Side-chain swaps in a nanobody designed against a TusA family sulfurtransferase

The target was a sulfurtransferase TusA family protein from Acidulodesulfobacterium.

Target sequence: MNNVCMGNLAENIEYTESVVVDIRGVSCCMPPVGEFIIEMRQQPKNTVIELLTDKEEDVKEVIEWIKKVHQELLSVIEETGYWRIFAKKVDNM

Starting nanobody, numbered sequentially along the chain: QVQLQESGGGSVQPGGSLTLSCAASGYTSRISVTGWFRQAPGKENEGVAAILKLGDYPTYADSVKGRFTISRDNAKDTVYLRMNSLKPEDTAIYYCASMVNYYGFFSGYDYWGQGTQVTVSS

Co-folded model of the target and the binder:
Amino acid sequence: MNNVCMGNLAENIEYTESVVVDIRGVSCCMPPVGEFIIEMRQQPKNTVIELLTDKEEDVKEVIEWIKKVHQELLSVIEETGYWRIFAKKVDNM
Amino acid sequence: QVQLQESGGGSVQPGGSLTLSCAASGYTSRISVTGWFRQAPGKENEGVAAILKLGDYPTYADSVKGRFTISRDNAKDTVYLRMNSLKPEDTAIYYCASMVNYYGFFSGYDYWGQGTQVTVSS
Repeated sequence: MNNVCMGNLAENIEYTESVVVDIRGVSCCMPPVGEFIIEMRQQPKNTVIELLTDKEEDVKEVIEWIKKVHQELLSVIEETGYWRIFAKKVDNM
Repeated sequence: QVQLQESGGGSVQPGGSLTLSCAASGYTSRISVTGWFRQAPGKENEGVAAILKLGDYPTYADSVKGRFTISRDNAKDTVYLRMNSLKPEDTAIYYCASMVNYYGFFSGYDYWGQGTQVTVSS
């Protein structure tokens, strides 16, 4: 019974690489969203990048930047004490 | 629990303007999406416009782009749809809707208002 419902159709599909940029607790002199921007520029097309931040201003800045550079905002999720922002690189920058 | 109340519907002549309001009460997260949908008689519900609470990230259906503007007053928990250059095909019941997290502008809405009628006719 175990072999019928598990992992049959998707097992050979390679998923788009996902990358996590975690800037929670960062308070030093570099603009924290800069690390997300650098990562997006470096990753290949179709990469999903997840940003973790504990600052509301980072959420606003990243959402506005994604729109400005014509990349895709996939989701914005509020957790306890931080946010998860998922974006997809849809055009080379 | 989020409750939504639309207002501002009415009748106007073609080329006229209306502004719809969607007032939210109850829990609203710091990341929320408010959208406007409409349903004309005999037609399916369609997305019109939506806006995130944070950031300047509005979106519009192609049929209303350039004529409608969505905006937000966070102090009042109210979202507005300013409708200019109205056409008879804009006649519909307009619904405000909301979701807590963003998963795309026109999918995944959990909370709905009761609707307000907009009629555009000579």

All structures and binding changes here were computed predictions, and none was measured.

The first variant swapped Ile31 to Val in CDR1 and Leu52 to Tyr in CDR2. Ile31 had rested against target Val76, Glu78 and Trp83, and Leu52 against target Ile63. In the starting design, the pair seemed unfavorable to predicted binding. No reliable pose emerged, so contacts could not explain the loss, and the starting design remained the running best.

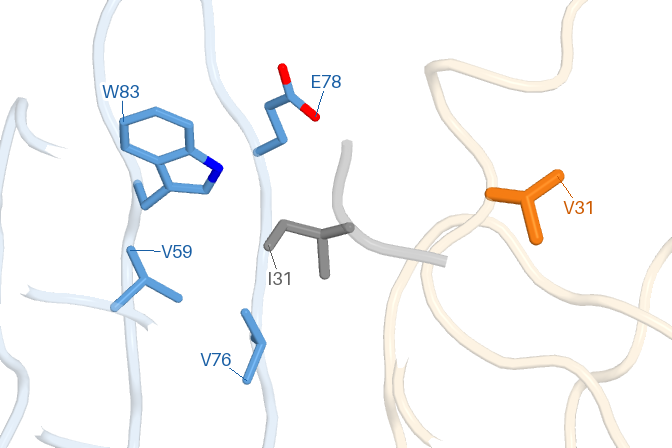
Ile31 to Val, overlaid on the earlier pose near target Val76, Glu78 and Trp83, with the old side chain gray, the new one orange and target residues blue. The close-ups each come from a single predicted structure, whose polar contacts are dashed; only those that persist from model to model count as bonds in the text.

Next came Gly55 to Tyr in CDR2 and Tyr102 to Gln in CDR3. Gly55 had grazed Lys60 and Glu64 on the target's helix. Tyr102 had lain along the target strand from Leu73 to Val76, with a hydrogen bond between its backbone and that of Val76. This variant was predicted to bind worse, and its placement was uncertain. Glutamine may have covered that largely hydrophobic stretch less well than a ring.

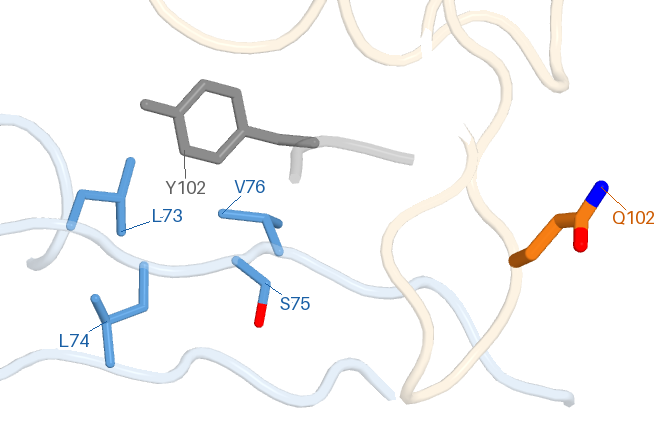
Tyr102 to Gln, overlaid on the earlier pose beside target Leu73 to Val76.

Tyr57 to Val was paired with Tyr102 to Ser. Tyr57, in CDR2, had leaned on target Ile63, Lys67 and Leu73, while Tyr102 covered the strand. Predicted binding was severely impaired, with no dependable pose. Shrinking both aromatic side chains probably removed too much buried surface.

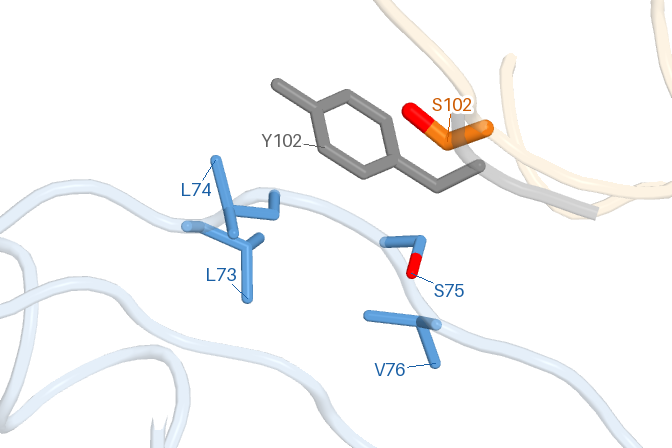
Tyr102 to Ser, overlaid on the earlier pose along target Leu73 to Val76.

Another variant combined Ile31 to Tyr with Leu54 to Ile. Ile31 had sat by target Val76, Glu78 and Trp83, and Leu54, in CDR2, against Glu56 and Val59 of the target helix. The swaps appeared unfavorable to modelled binding. The pose was unresolved, though tyrosine may have been too bulky beside the target's tryptophan.

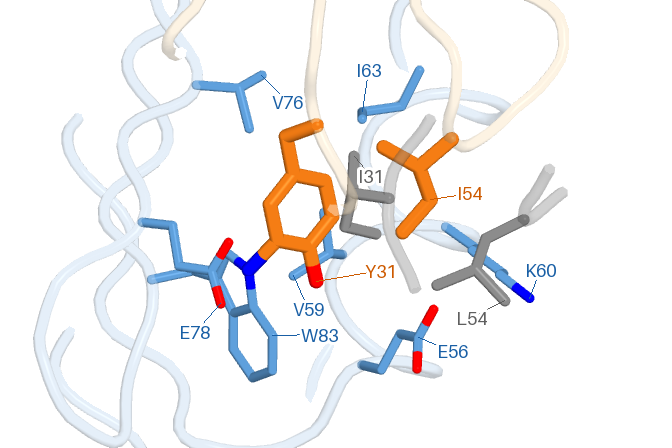
Ile31 to Tyr and Leu54 to Ile, with target Glu56, Val59, Val76 and Trp83.

Asp56 to Gly came with Tyr102 to His. The nanobody's Asp56, in CDR2, had made a backbone hydrogen bond to target Lys67, and Tyr102 had lined the strand. The interface was predicted to bind worse and had no trustworthy arrangement. Histidine's smaller, more polar ring might have suited the strand poorly, or glycine might have loosened the loop.

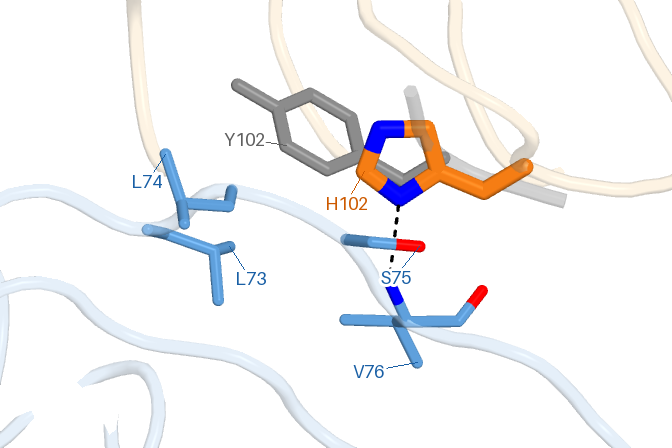
Tyr102 to His beside target Leu73 to Val76.

Arg30 to Ser, in CDR1, was then tried with Tyr102 to Phe. Arg30 had formed a salt bridge with target Glu56, and Tyr102 had spanned target Leu73 to Val76. Predicted binding improved, and this variant became the running best. Ser30 hydrogen-bonded to Glu56 instead, while Phe102 kept the strand contacts and backbone bond. Evidently the design could manage without the salt bridge and the tyrosine hydroxyl, although the gain could not be assigned to either swap.

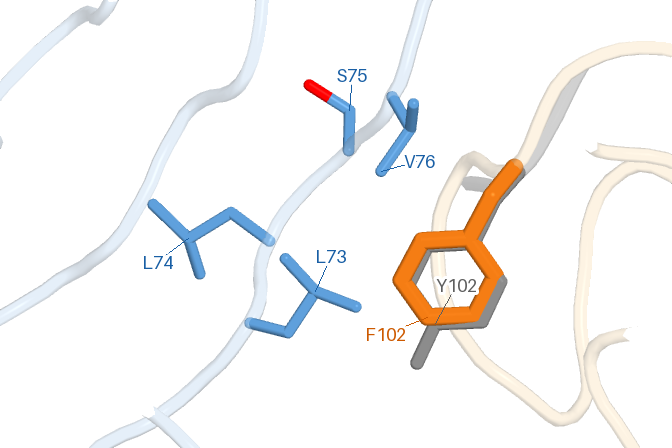
Tyr102 to Phe against target Leu73 to Val76.

The next swaps were Gly55 to Asn and, in CDR3, Asn101 to Val. Gly55 had only skimmed the helix, whereas Asn101 had touched target Ile77 and hydrogen-bonded to the backbone of Glu78. In the running best, they seemed highly unfavorable to predicted binding. No convincing pose was found. Valine's side chain cannot make a hydrogen bond, which plausibly cost an anchor on the strand.

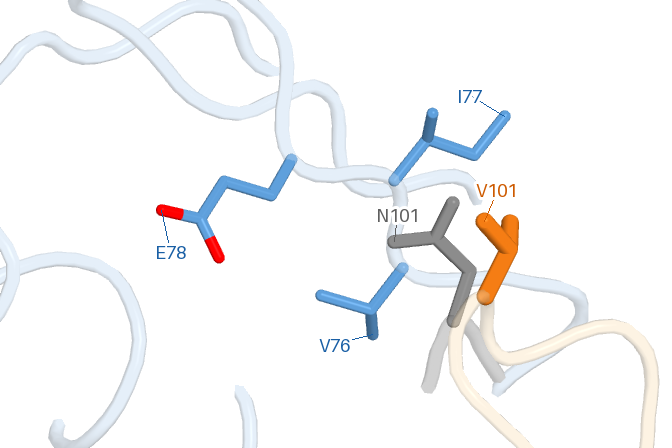
Asn101 to Val, overlaid on the earlier pose by target Val76, Ile77 and Glu78.

Leu54 to Ile was combined with Gly104 to Ser. Leu54 had contacted target Glu56, Val59 and Lys60, and Gly104, in CDR3, had bonded backbone to backbone with target Leu74. This variant was predicted to bind far worse and could not be placed reliably. Glycine permits backbone angles that other residues resist, so serine may have distorted the loop.

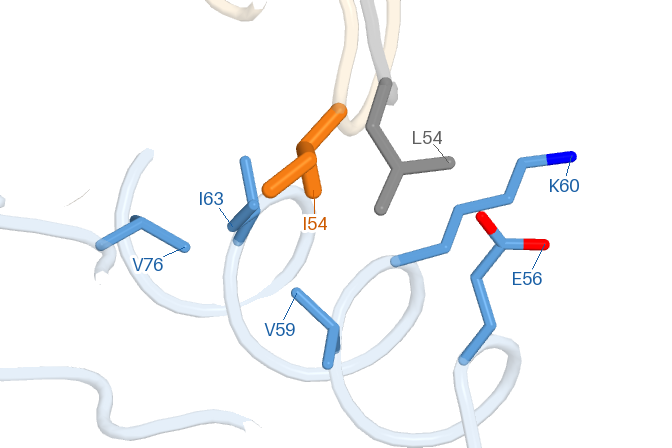
Leu54 to Ile, overlaid on the earlier pose near target Glu56, Val59 and Lys60.

Ile31 to Val and Leu54 to Ile were then made together. Ile31 had touched target Val76, Ile77, Glu78 and Trp83, and Leu54 the helix. Modelled binding improved, and both swaps were carried forward. Ile54 kept the same helix partners, while Val31 rested on Val76 and Ile77. The neighboring Ser30 let go of target Glu56 and hydrogen-bonded to Glu78 and Trp83, perhaps because the smaller valine made room. Both swaps had appeared in poorer variants, which suggested that their earlier partners, or the surrounding sequence, had mattered.

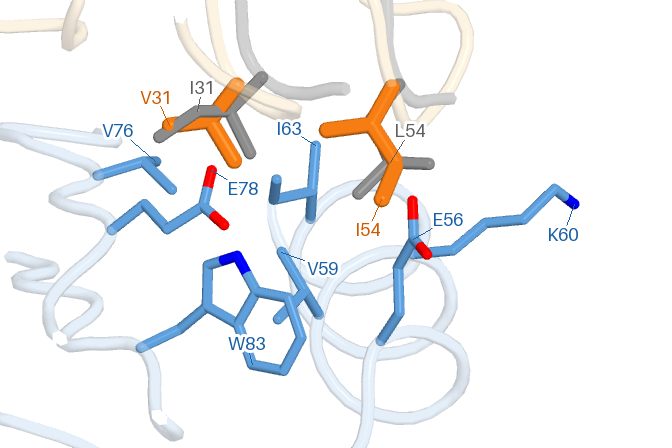
Ile31 to Val and Leu54 to Ile, with target Glu56, Val59, Val76, Glu78 and Trp83.

Ile54 to Leu was paired with Tyr103 to Ser in CDR3. Ile54 had lain against the helix, and Tyr103 across target Ser75 and Ile77. The combination appeared strongly unfavorable to predicted binding. Leu54 reached the same residues as before, but Ser103 only brushed target Leu74 and Ser75. Losing the ring's cover over Ile77 was the likelier cause, and a new backbone hydrogen bond from Phe102 to target Ser75 did not compensate.

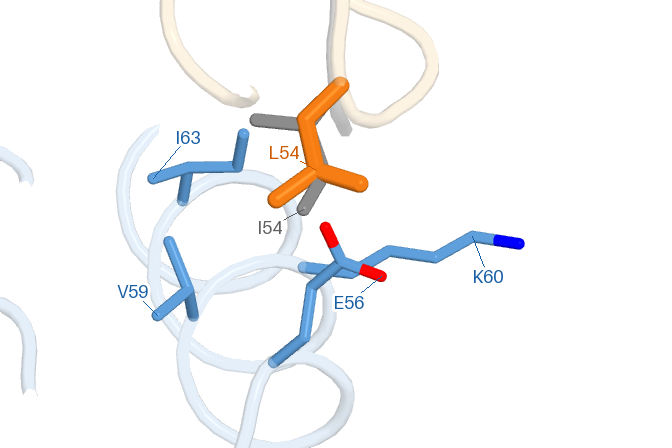
Ile54 to Leu beside target Glu56, Val59, Lys60 and Ile63.

Asn101 to Phe and Phe102 to Asp followed. These residues had together followed the target strand from Leu73 to Glu78, each hydrogen-bonding to its backbone. The interface was predicted to bind much worse, with no credible pose. The variant had removed a polar anchor and put a charge where a ring had met hydrophobic residues, and either could have been costly.

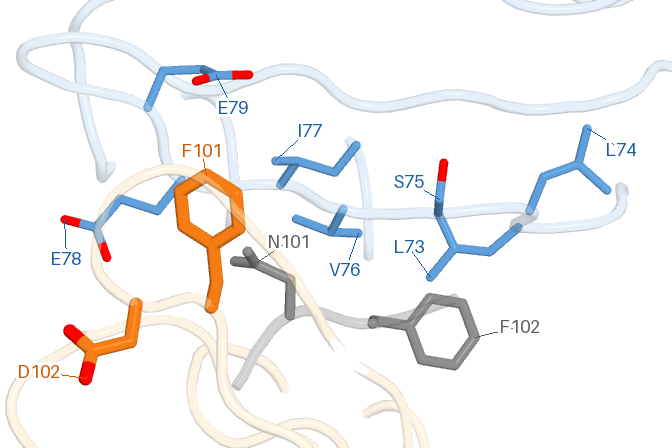
Asn101 to Phe and Phe102 to Asp, overlaid on the earlier pose along target Leu73 to Glu79.

Gly55 to Val came with Val100 to Lys in CDR3. Gly55 had lightly touched target Lys60, Ile63 and Glu64, and Val100 had made no consistent contact. Predicted binding improved, giving a new running best. Val55 settled against Lys60, plausibly using the hydrocarbon part of that side chain. Lys100 also lacked a lasting contact, though an indirect contribution remained possible.

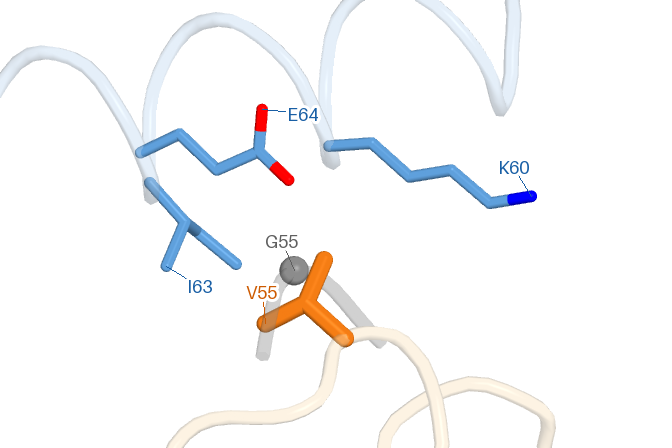
Gly55 to Val near target Lys60, Ile63 and Glu64.

Leu52 to Phe was tried with Tyr103 to Asp. Leu52 had by now only grazed target Ile63, while Tyr103 covered target Ser75 and Ile77. The pair seemed unfavorable to computed binding. Phe52 reached target Ile63 and Leu73, and Val31 gained contact with Trp83, but Asp103, like serine before it, lost Ile77. Giving up that cover may have outweighed the added packing.

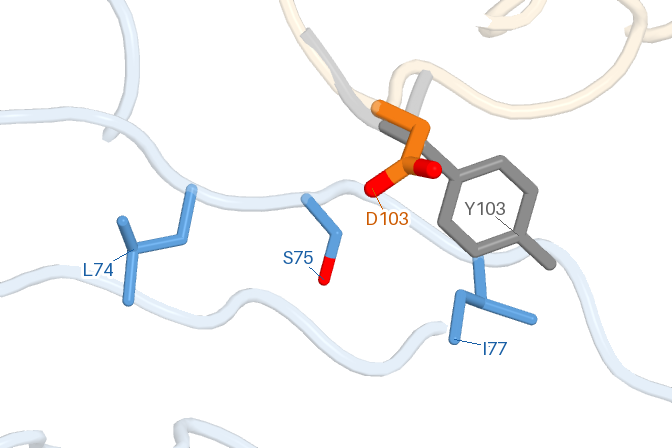
Tyr103 to Asp beside target Leu74, Ser75 and Ile77.

Tyr57 to Thr accompanied Phe102 to Asn. Tyr57 had rested on target Ile63 and Lys67, and Phe102 on the strand. This variant was predicted to bind far worse, and its pose was indeterminate. As in the earlier variant that shrank both positions, small side chains probably could not replace the broad ring faces.

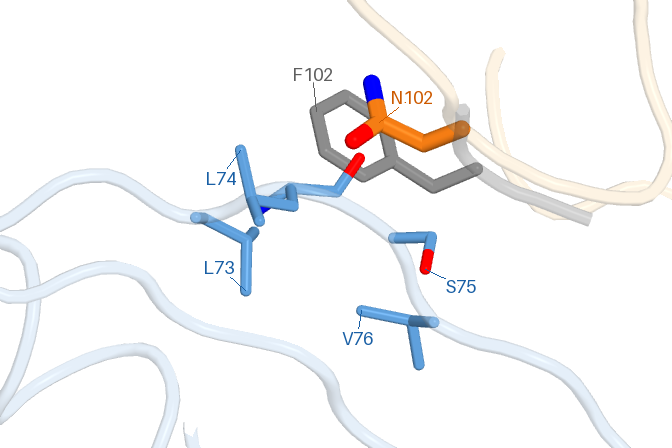
Phe102 to Asn, overlaid on the earlier pose along target Leu73 to Val76.

Val55 to Tyr was combined with Phe102 to Tyr. Val55 had touched target Lys60, and Phe102 had covered target Leu73 to Val76. Modelled binding was impaired. Tyr55 lay against target Ile63 and Glu64 instead, while Tyr102 kept phenylalanine's contacts. The bulk at 55 or the restored hydroxyl could have been responsible, and the contacts did not settle which.

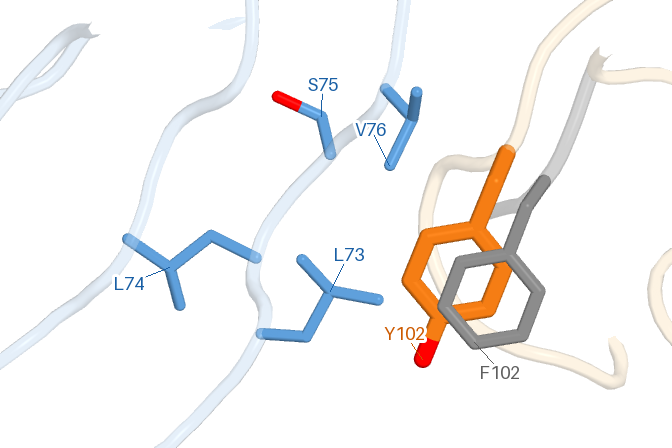
Phe102 to Tyr against target Leu73 to Val76.

Leu52 to Phe was also paired with Gly104 to Leu. Leu52 had made glancing contact with target Ile63, and Gly104 with target Leu74. These swaps appeared very unfavorable to predicted binding. Phe52 again met Ile63 and Leu73, and Leu104 touched target Glu72 and Leu74, bonding to the latter's backbone, but the whole pose shifted. A side chain at 104 may have displaced the loop despite the added contacts.

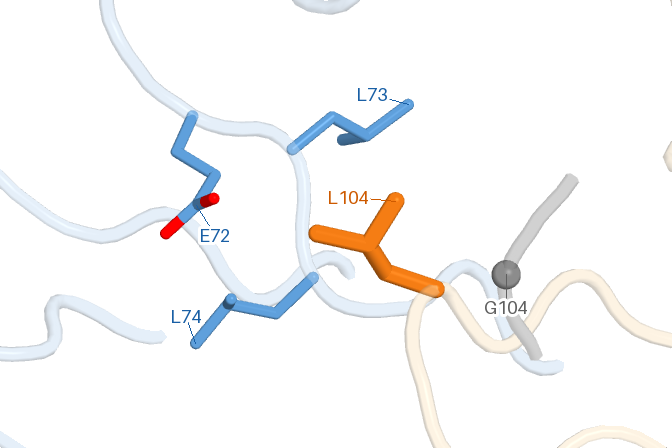
Gly104 to Leu near target Glu72, Leu73 and Leu74, with the old binder overlaid on the new pose.

The best design overall carried Ser30, Val31, Ile54, Val55, Lys100 and Phe102. It had a confidently modelled interface and was predicted to bind far better than the start.

Final nanobody: QVQLQESGGGSVQPGGSLTLSCAASGYTSSVSVTGWFRQAPGKENEGVAAILKIVDYPTYADSVKGRFTISRDNAKDTVYLRMNSLKPEDTAIYYCASMKNFYGFFSGYDYWGQGTQVTVSS

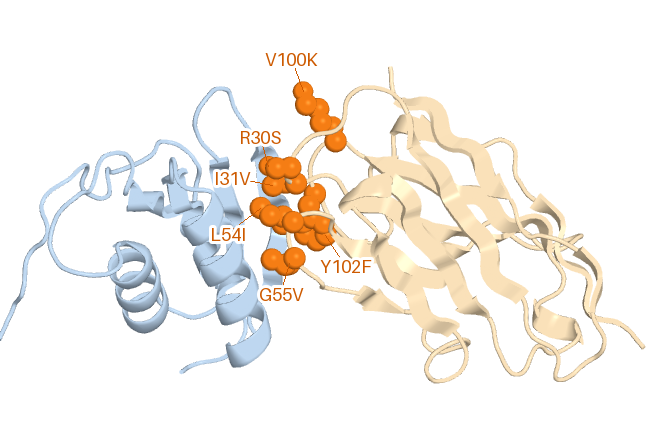
The final complex, with the target pale blue, the nanobody pale orange and side chains that differ from the start as orange spheres.

The predictions favored a binder that held both the target's strand and its helix, although paired swaps left each individual preference an inference. Along the strand, they favored Asn101 bonding to the backbone of target Glu78, phenylalanine at 102 covering Leu73 to Val76 and bonding to the backbone of Val76, and Tyr103 over Ser75 and Ile77. Nearby, small CDR1 side chains fitted well, with Ser29 against target Glu78, Ser30 bonding to Glu78 and Trp83, and Val31 on Val76 to Glu78. On the helix, they favored compact, branched hydrophobic residues at 54 and 55, between them meeting target Glu56, Val59 and Lys60, with Tyr57 over Ile63 and Lys67.

The predictions counselled against replacing the rings at 57, 102 or 103 with smaller or more polar side chains, making 101 hydrophobic, or giving 104 a side chain. Variants with a new aromatic residue at 31, 52 or 55 also fared worse, even where the ring added contacts.